# Mutating a helical minibinder against an Ulvibacterium lipocalin

How does a helical binder hold on to a surface that mixes hydrocarbon with polar and charged groups? The target, a lipocalin family protein from Ulvibacterium sp., presents such a site across its strands and loops. Covering nonpolar atoms is generally favorable, whereas polar groups stripped of water need new partners.

Target sequence: MKGNLFLFVFFVLLSCQNDSTQRNVPLTANLLHGSWQLIETYISPGGKTDWKPVENGNIFTFDNEGGFARTNTFKNTPNSAGTYDLNNNVLKITYTRDSKEEKENFIVQISENTMTLSPAGPIFCSEPCLYRYKRIN

Starting binder, 71 residues: QSLAQRYMNRLQERKPDDPHAQMLMSAIAVFEEEIGDPDDLEEFAREKLEEKGYENGEELLEAVEEFLDQQ

The two are predicted to dock like this:
């Protein structure tokens, strides 16, 4: 009896293996993963304005490997795809266009079904400009 | 946690759906790296903030404090 109890306790202690090899992904990054469609914009010309609906808005997609893809909303503007980094609420994307590396930064506000982006360099709006997305998967 | 992140968190907590608060958070993010590794992208955005009259991160944070004190 005592020897069996000792072996049981020993196996229990050995089975308490941590997951330190697992990637340390912030909770915000987990919410970011998936696909999002632009549904509203808030673009102030100066002073208070209204959120305006967007039909057939662009799609922003983030995978769990640090890759993104973005459809554009303008004619003759190519889609973009590349890498992203999310540190707290600052999203940084990097992609290639016309053989040049492009970087775009955003402040992200995110919930289960809604993501709002605000440009944070090099594109910066001197009046509020916000892009609201809904989760589509 | 950095000073910039503390102010962004205060803006998010106090003014969660305010478009001006989100613009201020974006501005703070541009200035957060002014003492770090400067980037051509952040330098361009910084010039735009100076056009609005914010010459540095300290002046921006003072404006954020005034905004947060509004009702």
């Amino acid at each position: 009896m005592k020897g069996n109890l000792f072996l049981f306790v020993f196996f229990v202690l050995l089975s308490c293996q941590n997951d330190s090899t697992q990637r340390n992904v912030p909770l915000t990054a987990n919410l970011l993963h998936g696909s999002w469609q632009l549904i509203e914009t808030y673009i102030s010309p100066g002073g208070k304005t209204d959120w305006k609906p967007v039909e057939n808005g662009n799609i922003f997609t983030f995978d769990n490997e640090g890759g993104f893809a973005r459809t554009n909303t303008f004619k003759n503007t190519p889609n973009s795809a590349g890498t992203y980094d999310l540190n707290n609420n600052v999203l940084k994307i990097t992609y290639t266009r016309d053989s040049k590396e492009e970087k775009e930064n955003f402040i992200v506000q995110i919930s289960e079904n809604t993501m709002t982006l605000s440009p944070a360099g090099p594109i910066f709006c001197s009046e509020p400009c916000l892009y609201r997305y809904k989760r589509i998967n | 946690q950095s000073l910039a992140q503390r102010y962004m968190n205060r803006l998010q907590e106090r003014k969660p759906d305010d478009p001006h608060a989100q613009m201020l958070m974006s501005a703070i993010a541009v200035f957060e790296e002014e003492i770090g590794d400067p980037d051509d992208l952040e330098e361009f955005a910084r010039e735009k903030l100076e056009e609005k009259g914010y010459e540095n991160g300290e002046e921006l944070l003072e404006a954020v404090e005034e905004f947060l004190d509004q009702q």

All structures here are predicted, and each mutation's effect is inferred from the modelled interface rather than measured. Each design is built on, and compared with, the template, meaning the best design so far. Target residues are always labelled as such; all others belong to the binder.

## Design 1: Q12M+H20E

Gln12 in helix 1 becomes methionine and His20 in helix 2 becomes glutamate. The starting binder cannot be placed reliably, so their original contacts are unknown. With Q12M+H20E in place, the target is predicted to be engaged far better.

Met12 rests against target Asn89 and Gln109, while Glu20 finds no lasting partner. Methionine's flexible, nonpolar chain may help seat helix 1, though the two mutations are not separated. Both carry forward.

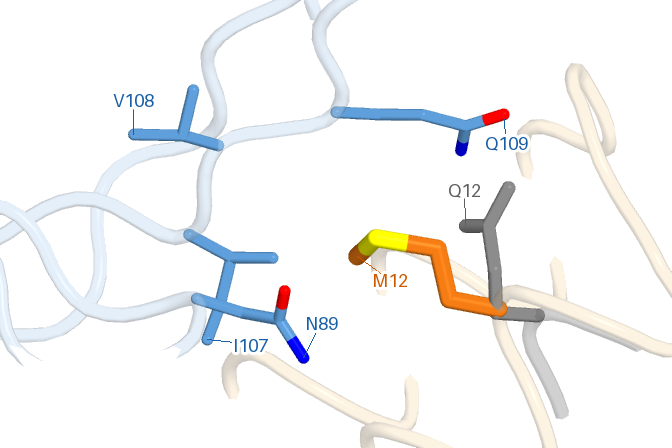
Q12M beside target Asn89, Ile107 and Gln109, with the old side chain gray, the new one orange and target residues blue. Only one of the repeated predictions is pictured each time, with dashes for its possible hydrogen bonds; the discussion ignores those that don't recur across predictions.

## Design 2: M12E+S26I

Met12, lying on target Asn89 and Gln109, becomes glutamate. Isoleucine replaces Ser26 in helix 2, which hydrogen-bonds to the backbone of target Pro119 and touches target Ala120 and Phe124. The prediction flags this pair as probably far looser than the template.

No reliable binding arrangement remains. Isoleucine cannot make serine's side-chain hydrogen bond and may crowd the site, while glutamate puts charge into a packing position. The template stays.

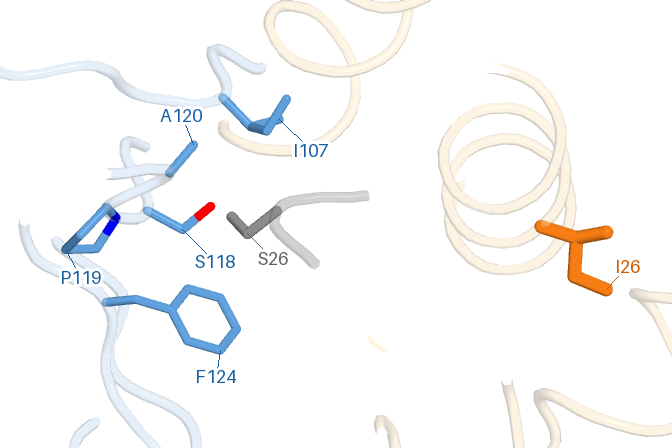
S26I, laid onto the earlier design's pose, near target Pro119, Ala120 and Phe124.

## Design 3: K15F+Q22F+E43A

Loop residue Lys15 and Glu43 in helix 3, neither in regular target contact, become phenylalanine and alanine. Gln22 in helix 2 also becomes phenylalanine. The glutamine hydrogen-bonds to target Ser118 and the backbone of target Ile107 and Thr116, and touches target Leu130. In the model, these mutations render the binder stickier toward the target.

Phe22 spreads across target Ile107, Gln109, Thr116, Ser118 and Leu130, while Phe15 and Ala43 remain uninvolved. Pro19 gains contact with target Pro128, and Ser26 loses a hydrogen bond to target Ser118. Broad aromatic coverage of the strands plausibly outweighs the lost bonds, although Q22F is not isolated. All three carry forward.

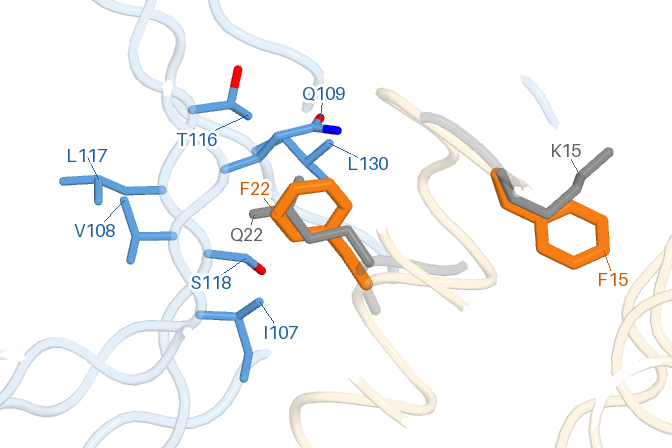
Q22F+K15F, with target Ile107, Gln109, Thr116, Ser118 and Leu130.

## Design 4: M23S+K48F

Met23 in helix 2, lying against target Glu127 and Pro128, becomes serine. Lys48 in helix 3, without a consistent target partner, becomes phenylalanine. With both in place, predicted engagement is better than the template's.

Ser23 only grazes target Pro128, Phe48 brushes target Phe124, and Met8 now meets target Val90. A smaller residue 23 may let the helices settle differently, but such light contacts do not establish a cause. This design becomes the template.

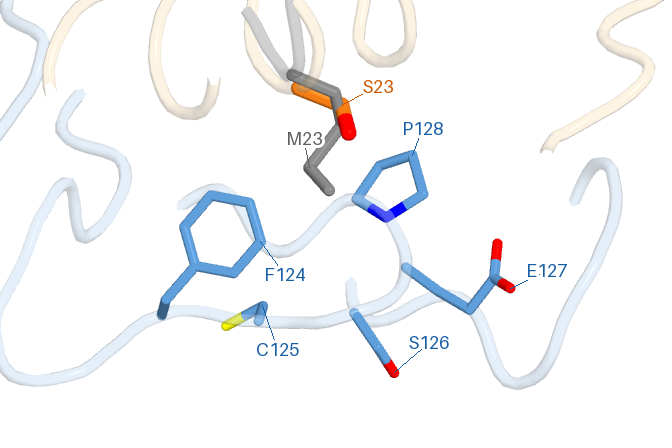
M23S beside the target segment from Phe124 to Pro128.

## Design 5: M12F+S26G

Phenylalanine replaces Met12 at target Asn89 and Gln109, and glycine replaces Ser26 at target Pro119, Ala120 and Phe124. The pair is flagged as probably much looser in the prediction.

Phe12 additionally reaches target Ile107 and Val108, but Gly26 makes only faint contact and Val30 loses target Phe124. Glycine removes the hydroxyl and tends to destabilize helices, which may outweigh the ring's wider reach. Neither is kept.

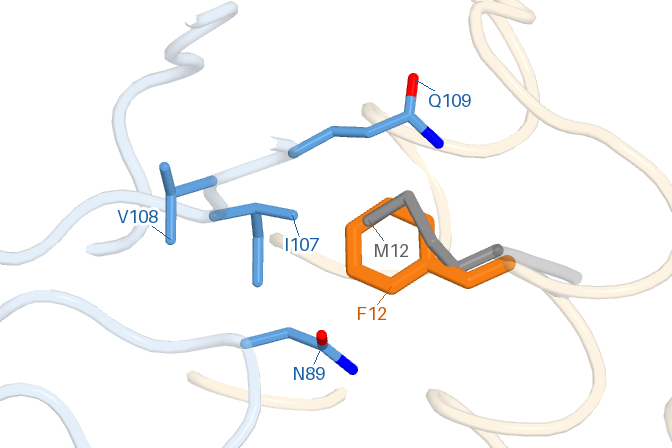
M12F among target Asn89, Ile107, Val108 and Gln109.

## Design 6: F31Y+E32F

Phe31 and Glu32 in helix 2, neither persistently touching the target, become tyrosine and phenylalanine. Together they render the modelled binder less sticky.

The new side chains also stay off the target, and Asn9 loses its hydrogen bond to target Asn89. Local contacts do not explain the decline. The template stays.

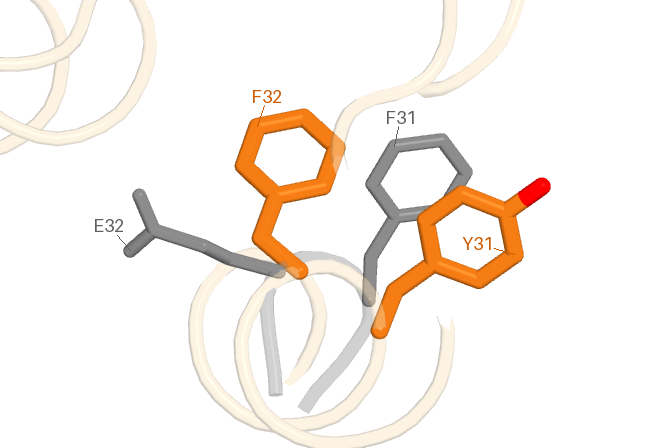
F31Y+E32F, with no target residue close enough to draw.

## Design 7: M8I+M12V+P16A

In helix 1, Met8 on target Val90 becomes isoleucine, and Met12 on target Asn89 and Gln109 becomes valine. Loop residue Pro16, grazing target Gln109, becomes alanine. With these in place, the target is expected to be engaged less well.

Ile8 adds target Ile107, and Val12 adds a backbone hydrogen bond to target Gln109. Other contacts form too, but Asn9's bond to target Asn89 and Glu33's salt bridge to target Lys92 disappear. Two beta-branched residues, less suited to helices than methionine, may shift helix 1. None is kept.

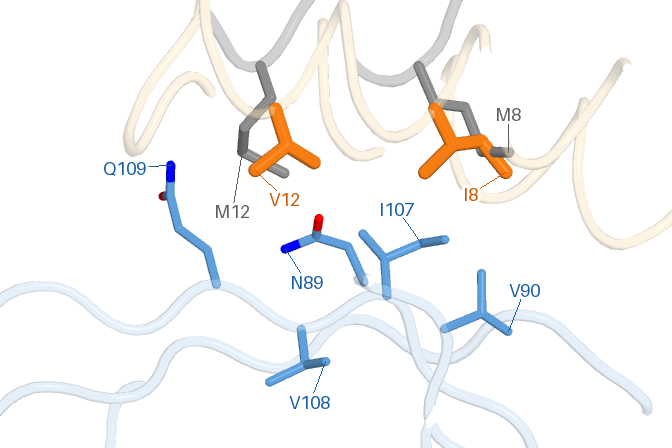
M12V+M8I near target Asn89, Val90, Ile107 and Gln109.

## Design 8: P16Q+F22Y

Pro16, just reaching target Gln109, becomes glutamine. Phe22, covering the strand patch around target Ile107 and Leu130, becomes tyrosine. The prediction flags the pair as probably far looser.

Gln16 remains marginal, Tyr22 loses target Gln109 and Thr116, and Met8, Asn9 and Asp17 each lose a contact. The added hydroxyl may fit this patch poorly, or removing proline may loosen the loop. Both are dropped.

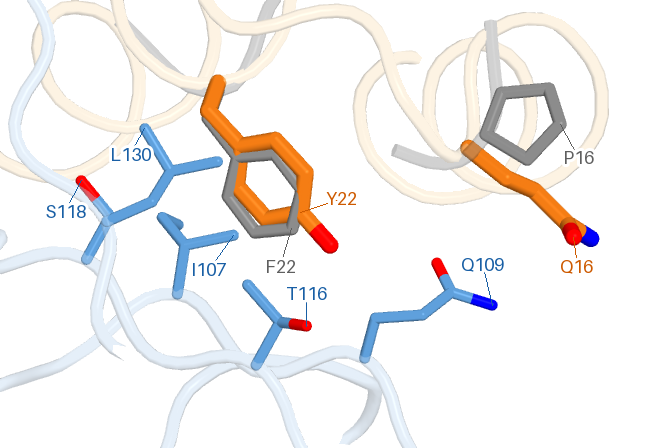
F22Y+P16Q with target Ile107, Gln109, Thr116, Ser118 and Leu130.

## Design 9: A4S+E32F

Ala4 in helix 1 becomes serine and Glu32 becomes phenylalanine; neither original has a regular target partner. As computed, these mutations render the binder far less sticky.

Neither replacement engages the target, yet Met8 loses target Val90 and Asn9 loses its bond to target Asn89. The effect appears indirect, and the template stays.

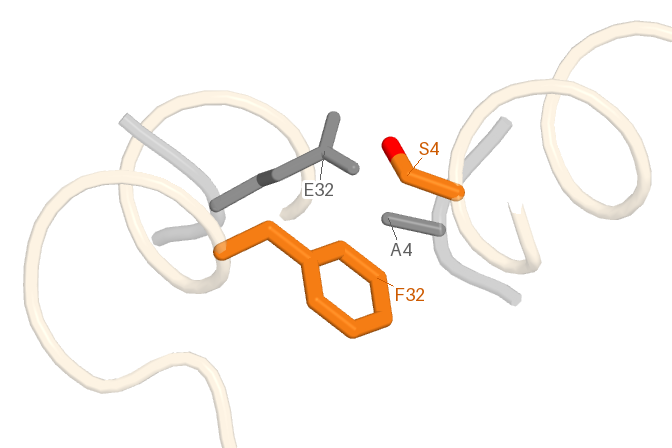
A4S+E32F, with no target residue within drawing range.

## Design 10: Q5N+F22Y

Gln5 in helix 1, skimming target Asn87 and Asn88, becomes asparagine. Phe22 on the strand patch becomes tyrosine. With both in place, predicted engagement is worse.

Asn5 settles against target Asn88. Tyr22 hydrogen-bonds to target Gln109, while Asp17's backbone loses its bond to that residue, so the hydroxyl may merely trade one bond for another. Both tyrosine designs decline, suggesting a preference for the nonpolar ring. Neither mutation is kept.

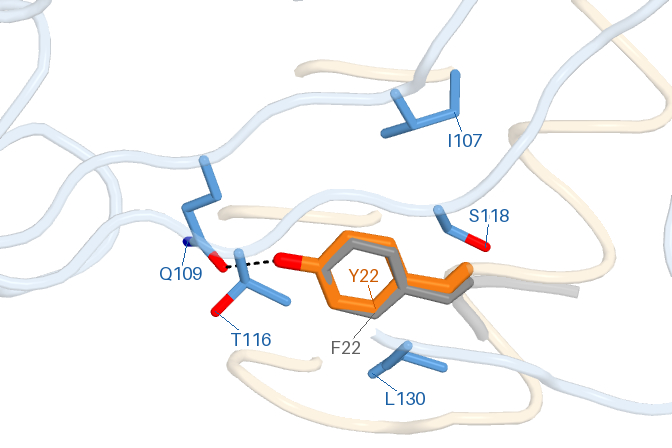
F22Y amid target Ile107, Gln109, Thr116, Ser118 and Leu130.

## Design 11: F22M+S23G

Phe22 on the strand patch becomes methionine, and Ser23, lightly touching target Pro128, becomes glycine. The model flags the pair as probably looser.

Met22 reaches the same target residues as the ring, and Ser26 gains hydrogen bonds to target Ser118. However, Gly23 and Pro19 lose touch with target Pro128. A flexible chain beside a glycine may hold helix 2 less firmly. The template stays.

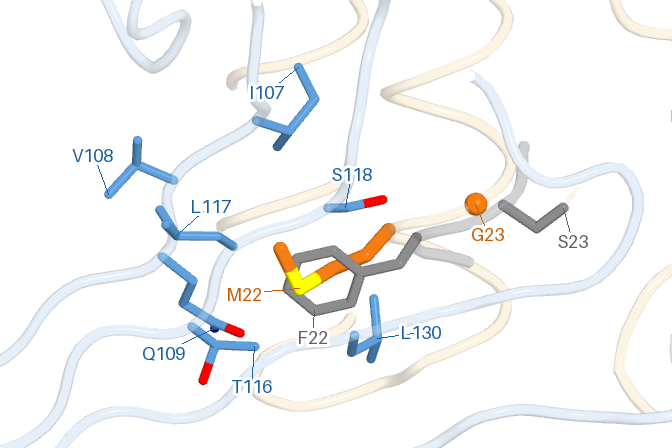
F22M+S23G with target Ile107, Gln109, Ser118 and Leu130.

## Design 12: M25W+Y54F

Met25 in helix 2, resting on target Ile107, becomes tryptophan. Loop residue Tyr54, grazing target Pro128, becomes phenylalanine. The pair renders the modelled binder much less sticky.

Trp25 adds target Asn89, and Phe54 sits against target Pro128. Meanwhile Met8, Asn9 and Pro19 lose their contacts with target Val90, Asn89 and Pro128, respectively. The new side chains may be displacing established partners. Both are dropped.

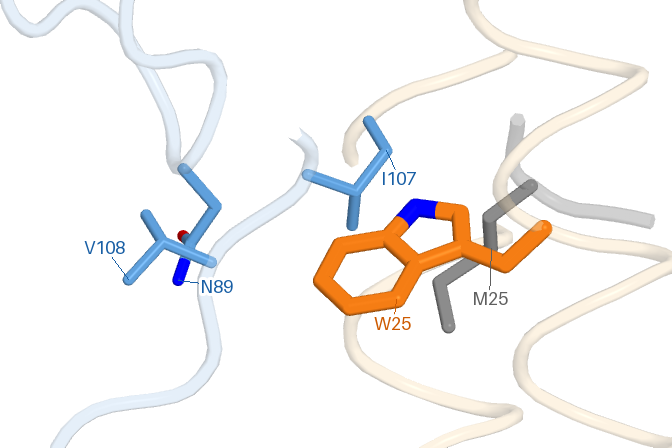
M25W beside target Asn89, Ile107 and Val108.

## Design 13: P16R+A29G+Y54F

Pro16 near target Gln109 becomes arginine, and Tyr54 near target Pro128 becomes phenylalanine. Ala29 in helix 2, brushing target Val90, Ile107 and Ala120, becomes glycine. With these in place, the target is predicted to be engaged less well.

Arg16 and Phe54 lean more fully on their partners and new hydrogen bonds form, but Gly29 brushes only target Ala120. Met8 and Pro19 each lose a contact, and Glu33 loses its salt bridge. Added backbone flexibility may be responsible. None is kept.

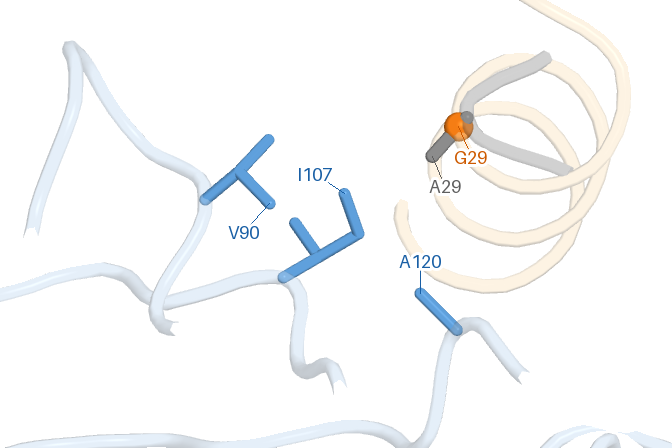
A29G near target Val90, Ile107 and Ala120.

## Design 14: A4S+F31Y

Ala4 and Phe31, both outside the contact surface, become serine and tyrosine. The prediction flags this design as probably indistinguishable from the template, which stays.

Neither replacement engages the target, and Met8 loses target Val90, so that contact seems dispensable. Each mutation earlier accompanied E32F in a decline, making E32F the likelier cause, perhaps through lost charge or an exposed ring.

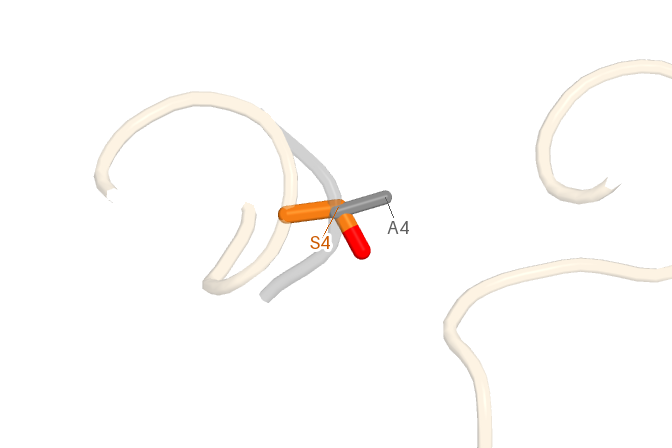
A4S, with no target residue near enough to show.

## Design 15: M12G+S23M+E65R

Met12 on target Asn89 and Gln109 becomes glycine, and Ser23 near target Pro128 reverts to methionine. Glu65 in helix 4, lacking a target partner, becomes arginine. As computed, the three render the binder less sticky.

Gly12 offers only a backbone hydrogen bond to target Gln109, Met23 regains target Glu127 and Pro128, and Arg65 stays uninvolved. Asn9's hydrogen bond and Glu33's salt bridge disappear. Lost packing at 12 and restored bulk at 23 may both contribute. The template stays.

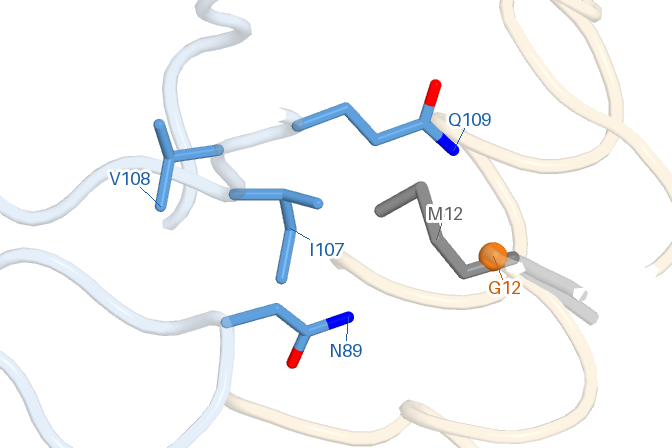
M12G beside target Asn89, Ile107, Val108 and Gln109.

## Design 16: M25I+Y54K

Met25 on target Ile107 becomes isoleucine, and Tyr54, skimming target Pro128, becomes lysine. The model flags the pair as probably far looser.

Ile25 keeps target Ile107, and Lys54 forms a salt bridge with target Glu127. However, Phe22 loses target Ile107, while Ser26 and Asn9 lose their bonds to target Pro119 and Asn89. Branching at 25 or the new peripheral attraction may unseat helix 2. Neither is kept.

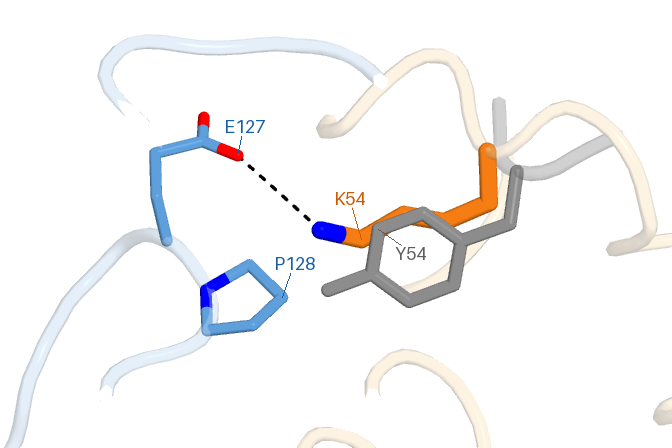
Y54K beside target Glu127 and Pro128.

## Carried forward: Q12M+K15F+H20E+Q22F+M23S+E43A+K48F

Design 4 is the best overall, with a confidently modelled interface and far better predicted binding than the start.

Final sequence: QSLAQRYMNRLMERFPDDPEAFSLMSAIAVFEEEIGDPDDLEAFAREFLEEKGYENGEELLEAVEEFLDQQ

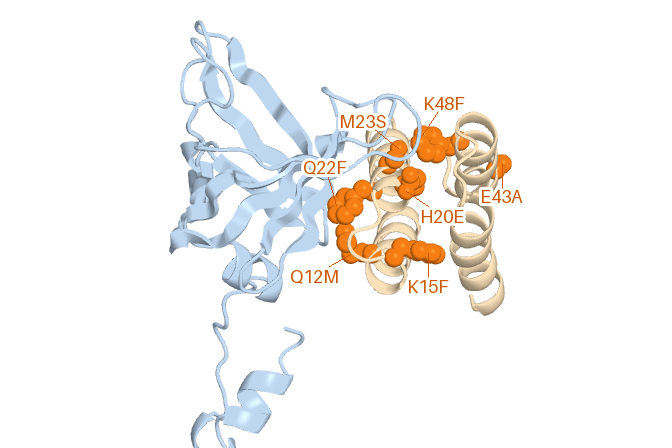
The whole final complex, target pale blue and binder pale orange, with side chains that differ from the start as orange spheres.

## What this target wants from a binder

The predictions favor an interface centered on helix 2. Position 22 suits phenylalanine, whose nonpolar ring covers the strands around target Ile107 and Leu130. Position 26 suits serine, small and able to hydrogen-bond to the backbone of target Pro119. Flexible, unbranched methionine is favored at 12, against target Asn89 and Gln109, and at 25, against target Ile107. Serine is favored at 23. Because mutations came in groups, these preferences are inferences.

Around this center, Pro19 meets target Tyr42, Pro128 and Leu130, while Ala27 and Val30 cover target Phe124. Polar links include Asn9's hydrogen bond to target Asn89 and salt bridges from Asp17 to target Arg132 and from Glu33 to target Lys92.

The predictions disfavor designs with glycine at interface helix positions, bulky or branched replacements at 12, 25 or 26, glutamate at 12, tyrosine or methionine at 22, or phenylalanine at 32. They also caution against gaining a new contact at the expense of established ones.